A minibinder for the ribosomal protein eL30: sixteen positions of chemistry, told trial by trialThat title line is wrong, so please discard it. The document begins below.

A minibinder for the large ribosomal subunit protein eL30

The target is the large ribosomal subunit protein eL30 from Thermoprotei, and the binder is a helical minibinder of 85 residues.

Target sequence: MSAVSTVEDLIREIVRSGKVVIGFRRSVKNAKIGKVKALIVAQKIPGEMLSEILYIAKIGDLPVIMFRGGSIDLGTLIGKPFPVSTIGVLDTGNVSIDKIREFASSQKG

Starting design: DEELSEEDREEADELAFEALMLYREDREDALEIIEKTLRRAKERGQGDFFRRAMRLIKKEDEEFYREILEFLDEEDREFFEEIMR

Predicted structure:
């Protein structure tokens, strides 16, 4: 079993071992063409963006990981010096999609 | 010639877009986020990245751009103007 026990650790491992696109429009574009396995969203992003993400996730049956920090904190978490509101996961790397869905379902664990 | 990779250009464009969207909902939060991003760009030598994002913001919303300049302290504004040159 992976040592992933928090949302932060989950996100770090996905970014370290997998493949992601960064940014709202890039995430949505890739999700619409079926390349996204999961979406990660920061707190307090613009409401129109959140609504679009949730709609696309519903249509595509995609797990959505809600990061509990703001966009600055999410950027810092993944090693970017700029705010990140949305991450589109293209390849989950060492993290199974089932594990991601467990976190997304709000069981937190 | 910009030294930004294609990935960095796309990420800068996304930063600009997201900042513009945030500005419409929460002006002060958008200004603070830009201020912090500028300081981090200075620390990491990523002026070209920030410049691209600010060019797009200026093009799309000149009022937001002017408010950014007014919000920044003198030292940050000097750096901002230097990288936009």
């Amino acid at each position: 079993m992976s040592a992933v026990s928090t949302v932060e650790d989950l996100i770090r491992e996905i970014v370290r071992s997998g493949k992601v696109v960064i940014g709202f429009r890039r995430s949505v574009k890739n999700a619409k063409i079926g390349k996204v396995k999961a979406l990660i969203v920061a707190q307090k992003i613009p409401g129109e963006m959140l609504s679009e993400i949730l709609y696309i996730a519903k249509i595509g049956d995609l797990p959505v990981i809600m990061f509990r920090g703001g966009s600055i904190d999410l950027g810092t978490l993944i090693g970017k010096p700029f705010p990140v509101s949305t991450i589109g996961v293209l390849d989950t790397g060492n993290v199974s999609i089932d594990k991601i869905r467990e976190f997304a379902s709000s069981q937190k664990g | 010639d910009e030294e930004l990779s294609e990935e960095d250009r796309e990420e800068a464009d996304e930063l600009a877009f997201e900042a513009l969207m945030l500005y419409r909902e929460d002006r002060e939060d958008a200004l603070e986020i830009i201020e912090k991003t500028l300081r981090r760009a200075k620390e990491r030598g990523q002026g070209d990245f920030f410049r691209r994002a600010m060019r797009l913001i200026k093009k799309e919303d000149e009022e937001f751009y002017r408010e950014i300049l007014e919000f920044l302290d003198e030292e940050d504004r000097e750096f901002f103007e230097e990288i936009m040159r």

Every structure and every outcome described here was computed by a model; none was measured in an experiment.

The first trial made the mutation L15K, in the binder's first helix. It brought a large predicted loss, and the starting design remained the best design so far. Leu15 had rested against the target's Pro83, in a loop. With lysine there, the model could no longer place the binder with any certainty, so there are no new contacts to read. A likely reason is that a charged side chain is a poor replacement for a greasy one beside a proline.

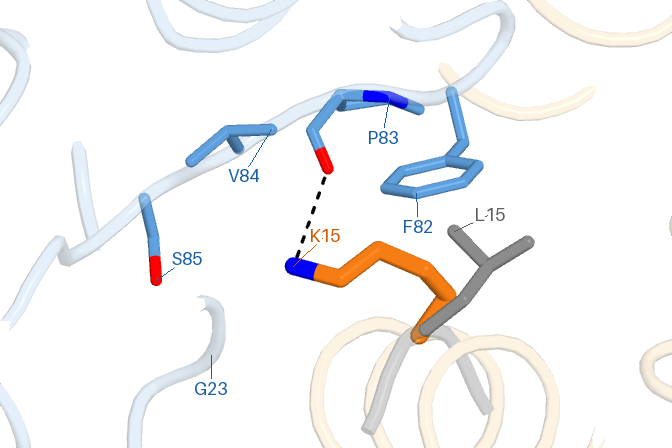
Close-up of L15K, with the old side chain in gray, the new one in orange and the target's residues, including Phe82, Pro83 and Ser85, in blue. Here and below, any dashes link polar atoms that lie close in one sampled model; the discussion ignores those that don't recur across predictions.

The second trial made the mutation D29Y, in the binder's second helix. Predicted binding was improved, and D29Y was carried forward into the best design so far. Asp29 had no steady contact with the target. Tyr29 lay against the target's Lys44, in a loop, while elsewhere the binder's Glu10 lost its packing against the target's Arg26. The gain may come from size: tyrosine is large enough to cover the lysine's long side chain, and the aspartate was not reaching it.

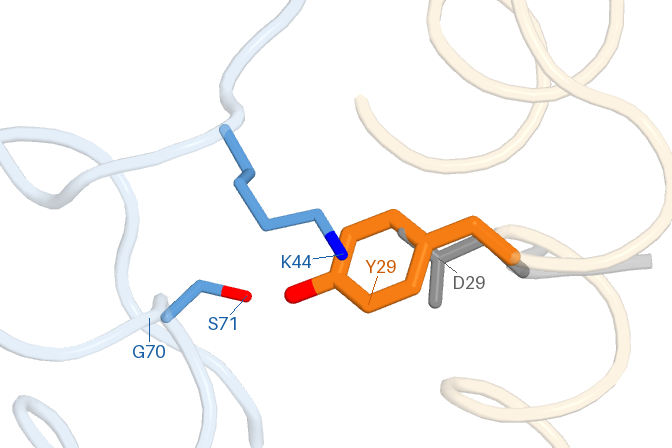
Close-up of D29Y, with the target's Lys44, Gly70 and Ser71.

The third trial made the mutation F17Y, in the binder's first helix. Predicted binding was essentially unchanged, so the mutation was not kept. Phe17 sat against the target's Phe24 and Arg25, both in a helix, and Tyr17 touched the same two residues. The two side chains differ by a single hydroxyl group, and the aromatic ring that seems to matter here is present in both.

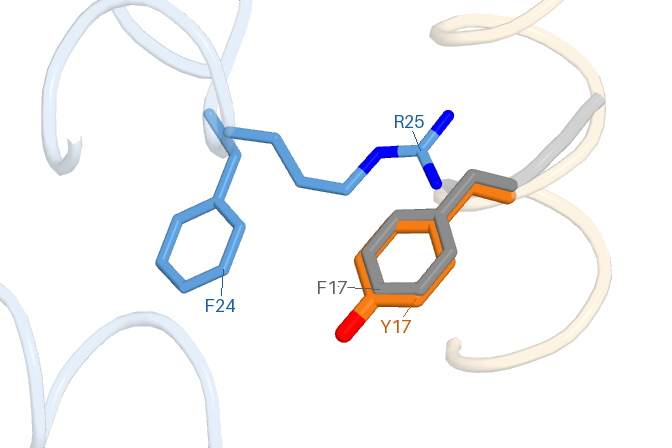
Close-up of F17Y, with the target's Phe24 and Arg25.

The fourth trial combined two mutations, D1S in the loop at the binder's start and E18I in its first helix. The pair was a poorer predicted binder, and the best design so far stood. Residue 1 had no steady contact with the target before or after. Glu18 had hydrogen-bonded through its side chain to the backbone of the target's Phe24 and to Ser85, and had also packed against Phe24 and Met49. Ile18 kept Met49 and added Pro46, but it cannot make those hydrogen bonds, which may account for part of the loss. Nearby, Glu11 lost its salt bridge with the target's Lys80, and Asp13 and Glu14 each lost a contact with Arg25. Because the mutations came together, neither can be blamed alone.

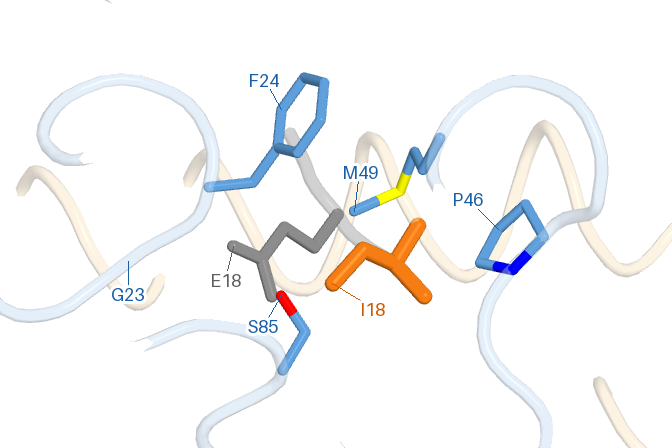
Close-up of E18I, with the target's Phe24, Pro46, Met49 and Ser85 among the residues drawn.

The fifth trial made the mutation R44H, in the binder's second helix. It was a better predicted binder, and R44H joined D29Y in the best design so far. The contacts do not really explain why. Arg44 had lain against the target's Pro81, in a loop, and His44 did the same, while the binder's Glu7 lost its salt bridge with the target's Arg26. One possibility is that the flat ring of histidine suits the proline better than arginine's long, flexible chain.

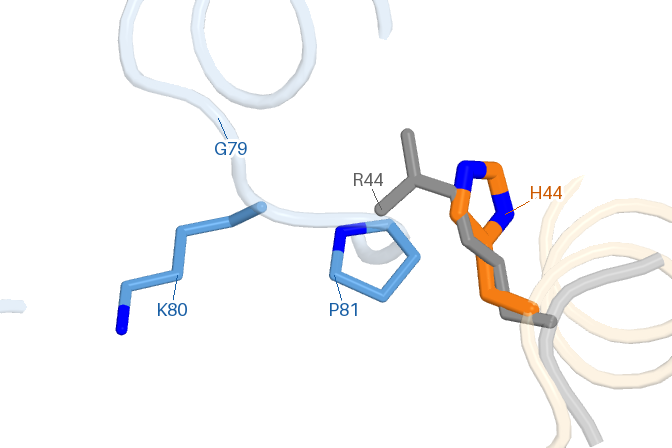
Close-up of R44H, with the target's Gly79, Lys80 and Pro81.

The sixth trial made the mutation E14S, in the binder's first helix. It gave a predicted loss and was dropped. Glu14 had been a busy residue: it packed against the target's Gly23, Arg25 and Arg26, formed a salt bridge with Arg25, and hydrogen-bonded through its side chain to the backbone of Phe24 and Arg25. Ser14 made only slight contact with Gly23, Phe24 and Arg25. Glu7 regained its salt bridge with Arg26, but Asp13, Phe17 and Glu25 each lost a contact. Serine is short and uncharged, so it probably could not replace what glutamate offered the arginines.

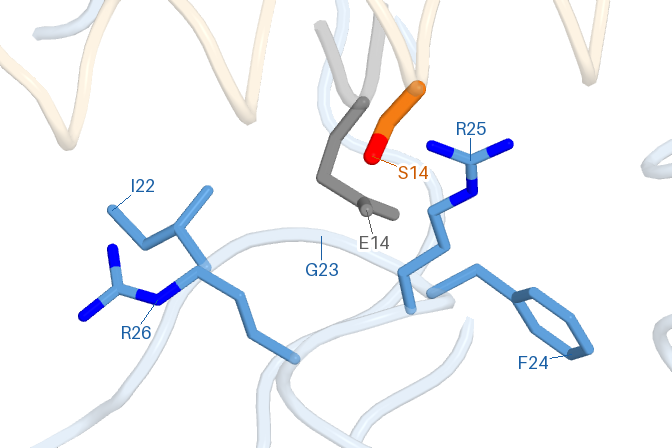
Close-up of E14S, with the target's Gly23, Phe24, Arg25 and Arg26 among the residues drawn.

The seventh trial made the mutation Y29E, in the binder's second helix. Predicted binding was reduced, and Tyr29 stayed. Tyr29 had covered the target's Lys44, whereas Glu29 only grazed it. Glutamate's charge is opposite to that of lysine, yet this did not compensate in the model, which suggests that the tyrosine's bulk matters more here.

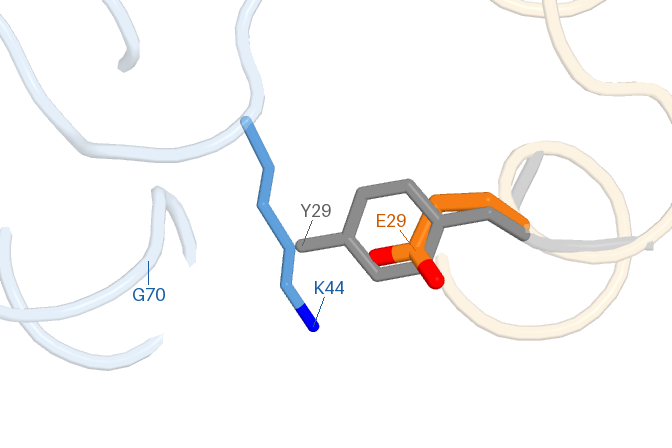
Close-up of Y29E, with the target's Lys44 and Gly70.

The eighth trial combined E11W, in the binder's first helix, with the same Y29E. The pair was a poorer predicted binder, and the best design so far did not change. Glu11 had made a salt bridge with the target's Arg26 and packed against Phe82. Trp11 kept Phe82 and added Ile22 and Lys80, but the salt bridge was gone. Glu29 still packed against Lys44, and the binder's Ile33 lost its contact with the target's Ile72. Since Y29E had already done worse by itself, this trial cannot say what the tryptophan contributed.

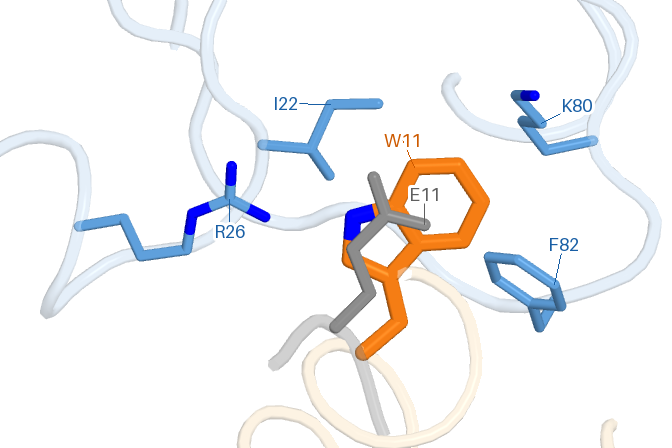
Close-up of E11W, with the target's Ile22, Arg26, Lys80 and Phe82.

The ninth trial combined E14D, in the first helix, with Y29R, in the second. The result was a large predicted loss, and neither mutation was kept. Asp14 still formed a salt bridge with the target's Arg25 and packed against Gly23 and Arg25, but it lost the hydrogen bonds to the target's backbone and the contact with Arg26. Arg29 packed against Lys44 while placing a like charge close to it. A shorter acid and a repelling charge are both plausible causes, and the trial does not separate them.

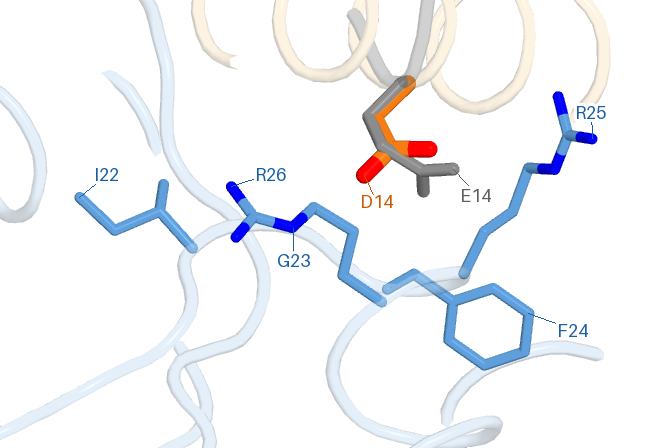
Close-up of E14D, with the target's Gly23, Phe24, Arg25 and Arg26 among the residues drawn.

The tenth trial combined E7Q, in the first helix, with F49T, in the third. Predicted binding was about the same, so the best design so far was kept. Glu7 had been only lightly in contact with the target's Arg26, and Gln7 was just as lightly in contact with Lys80. Phe49 had packed against the target's Phe82, and so did Thr49. Around them, Glu11 gave up its contacts with Arg26 and Phe82 for one with Lys80, while the binder's Ala41 and Gln46 moved onto Phe82. These exchanges may have balanced out.

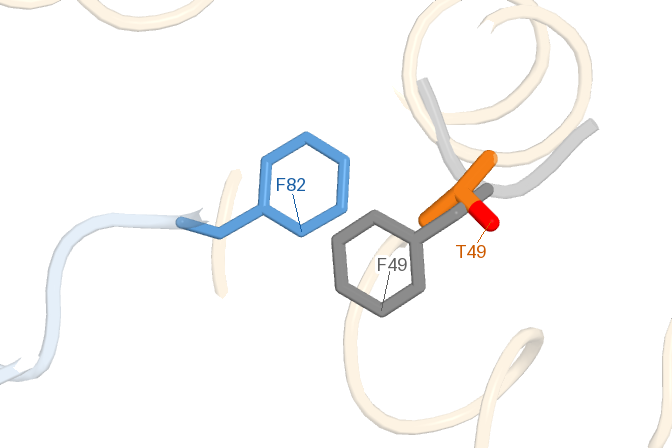
Close-up of F49T, with the target's Phe82.

The eleventh trial combined E11W and E14Y, both in the first helix. It brought a large predicted loss and was set aside. Trp11 packed against the target's Lys80 and Phe82 but had no salt bridge with Arg26. Tyr14 kept Gly23 and hydrogen-bonded to the backbone of Pro83 and Ser85, leaving Arg25 and Arg26 behind. Two acids facing a positively charged patch had been removed at once, which probably hurt, though the share of each is unknown.

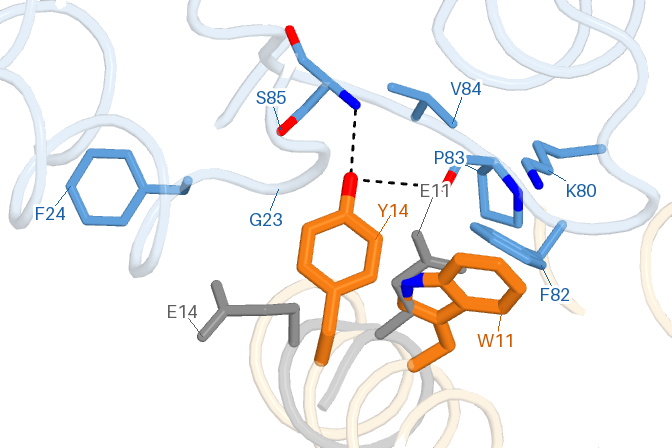
Close-up of E14Y and E11W, with the target's Gly23, Lys80, Phe82, Pro83 and Ser85 among the residues drawn.

The twelfth trial combined E18L and L22M, both in the first helix. Predicted binding was improved, and both mutations were carried forward, alongside D29Y and R44H. Leu18 gave up the hydrogen bonds of Glu18 and its contact with Phe24, but it kept the target's Met49 and added Pro83 and Ser85. Met22 lay against Pro46, just as Leu22 had. The wider greasy contact of Leu18 may be the source of the gain. Isoleucine at the same position, tested together with D1S, had not reached Pro83 or Ser85, so greasiness alone may not be enough. The share owed to L22M is not known.

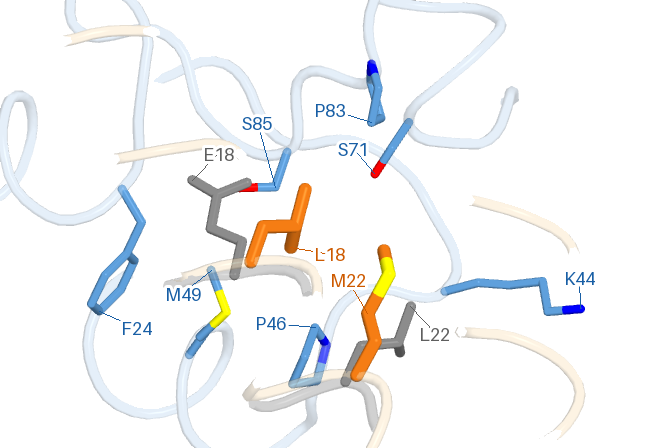
Close-up of E18L and L22M, with the target's Pro46, Met49, Pro83 and Ser85 among the residues drawn.

The thirteenth trial made the mutation R40H, in the binder's second helix. It was a far poorer predicted binder, and Arg40 was retained. Arg40 had hydrogen-bonded to the target's Thr76, in a helix, and packed against Pro81. His40 kept only the proline. Histidine is shorter than arginine, and the lost hydrogen bond is the likeliest explanation. The same exchange at position 44, where arginine had made no such bond, had gone the other way.

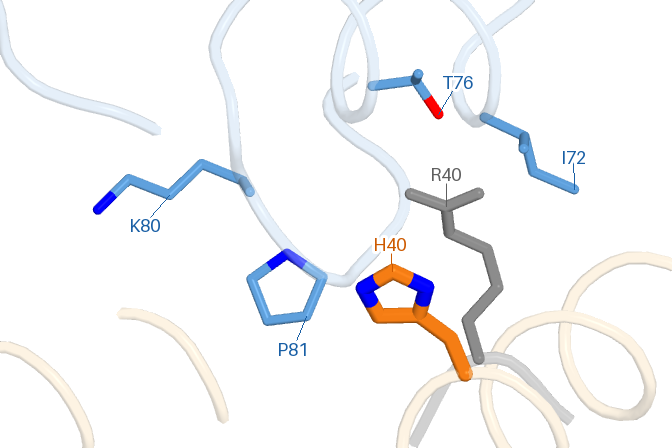
Close-up of R40H, with the target's Ile72, Thr76, Lys80 and Pro81.

The fourteenth trial combined L18D and E25A, both in the first helix. It gave a large predicted loss, and the best design so far was unchanged. Asp18 hydrogen-bonded to the target's Ser85 but lost the packing that Leu18 had against Met49, Pro83 and Ser85. Ala25 still touched Pro46, without the hydrogen bond from Glu25 to the backbone of Gly47. Glu11, Asp13 and Glu14 each lost a polar contact as well. A small charged group is a poor substitute for leucine against greasy neighbors, but the loss of Glu25 may have contributed too.

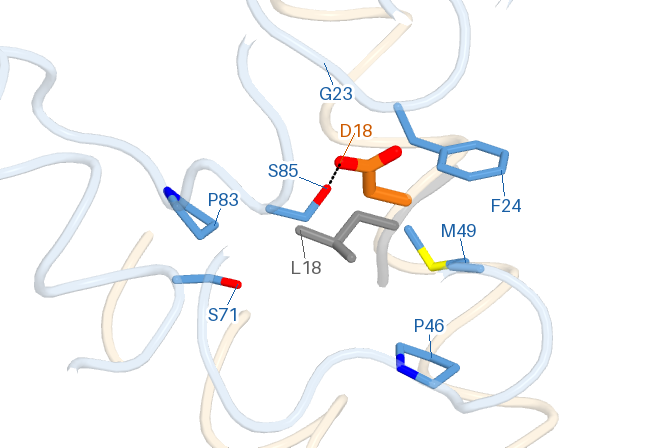
Close-up of L18D, with the target's Met49, Pro83 and Ser85 among the residues drawn.

The fifteenth trial made the mutation F17Y again, now beside Leu18. Once more predicted binding was about the same, and Phe17 stayed. Tyr17 kept the target's Phe24 and Arg25 and also touched Met49. The extra contact made no visible difference to the prediction, which again fits the idea that either aromatic ring serves here.

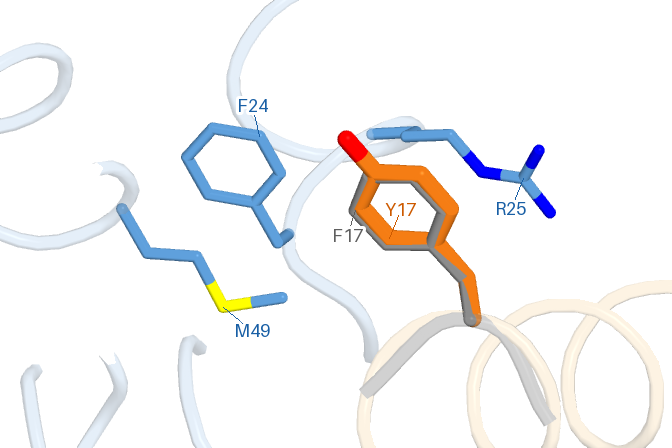
Close-up of F17Y, with the target's Phe24, Arg25 and Met49.

The sixteenth trial made the mutation E11W, this time by itself. It brought a large predicted loss, and Glu11 was kept. Glu11 had packed against the target's Ile22 and Phe82 and formed salt bridges with Arg26 and Lys80. Trp11 held on to Phe82 alone, and the binder's Glu14, Thr37 and Gln46 each lost a contact. Tryptophan has bulk but no negative charge to offer the two basic residues, which probably explains the loss.

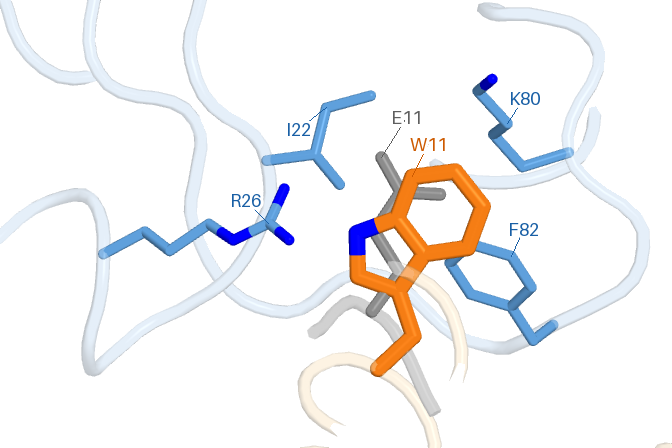
Close-up of E11W, with the target's Ile22, Arg26, Lys80 and Phe82.

That was the last trial. The overall best is the design from the twelfth, which carries D29Y, R44H, E18L and L22M, and it is a far better predicted binder than the starting design.

Final design: DEELSEEDREEADELAFLALMMYREDREYALEIIEKTLRRAKEHGQGDFFRRAMRLIKKEDEEFYREILEFLDEEDREFFEEIMR

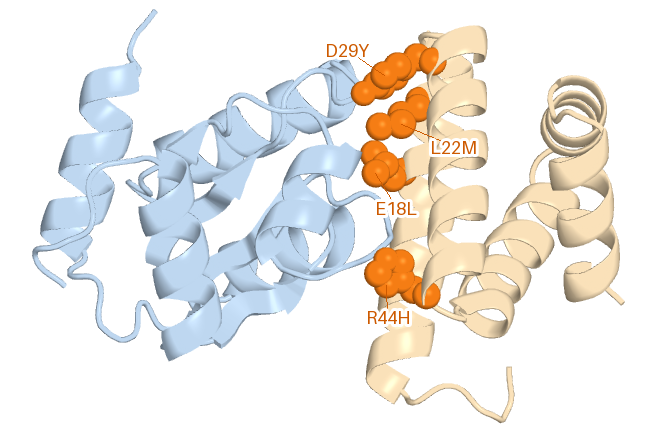
The whole final complex, with the target in pale blue, the binder in pale orange and the side chains that differ from the start as orange spheres.

What, then, does this target want from a binder? The predictions favor acids on the first helix where it meets the target's basic residues. Glu11 faces Arg26 and Lys80, and tryptophan there did much worse when tested alone. Glu14 faces Arg25 and Arg26, and serine there did worse alone; aspartate and tyrosine also went with losses, though each came with a second mutation.

Further along that helix, the predictions favor greasy side chains. Leu15 belongs against Pro83, and lysine should be avoided there. Leucine at position 18 suits Met49 and Pro83, with the caution that it arrived together with L22M, and that isoleucine and aspartate were also tested only in pairs. Position 17 wants an aromatic ring, and phenylalanine and tyrosine appear interchangeable.

On the second helix, tyrosine at position 29 covers Lys44. Glutamate was worse there alone, and arginine, which brings a like charge, is best avoided, although it was tested only alongside E14D. Arg40 should stay, since it reaches Thr76 and histidine did not. At position 44, histidine is favored over arginine against Pro81, for reasons the contacts leave open. Positions 7 and 49 look more tolerant, at least when changed together to glutamine and threonine.

The broader lesson is to match each side chain to its own neighbors: acids for the arginines and Lys80, greasy groups for the prolines and Met49, and a broad aromatic ring for Lys44. All of this is what the model predicts, and whether any of these designs truly binds remains unknown.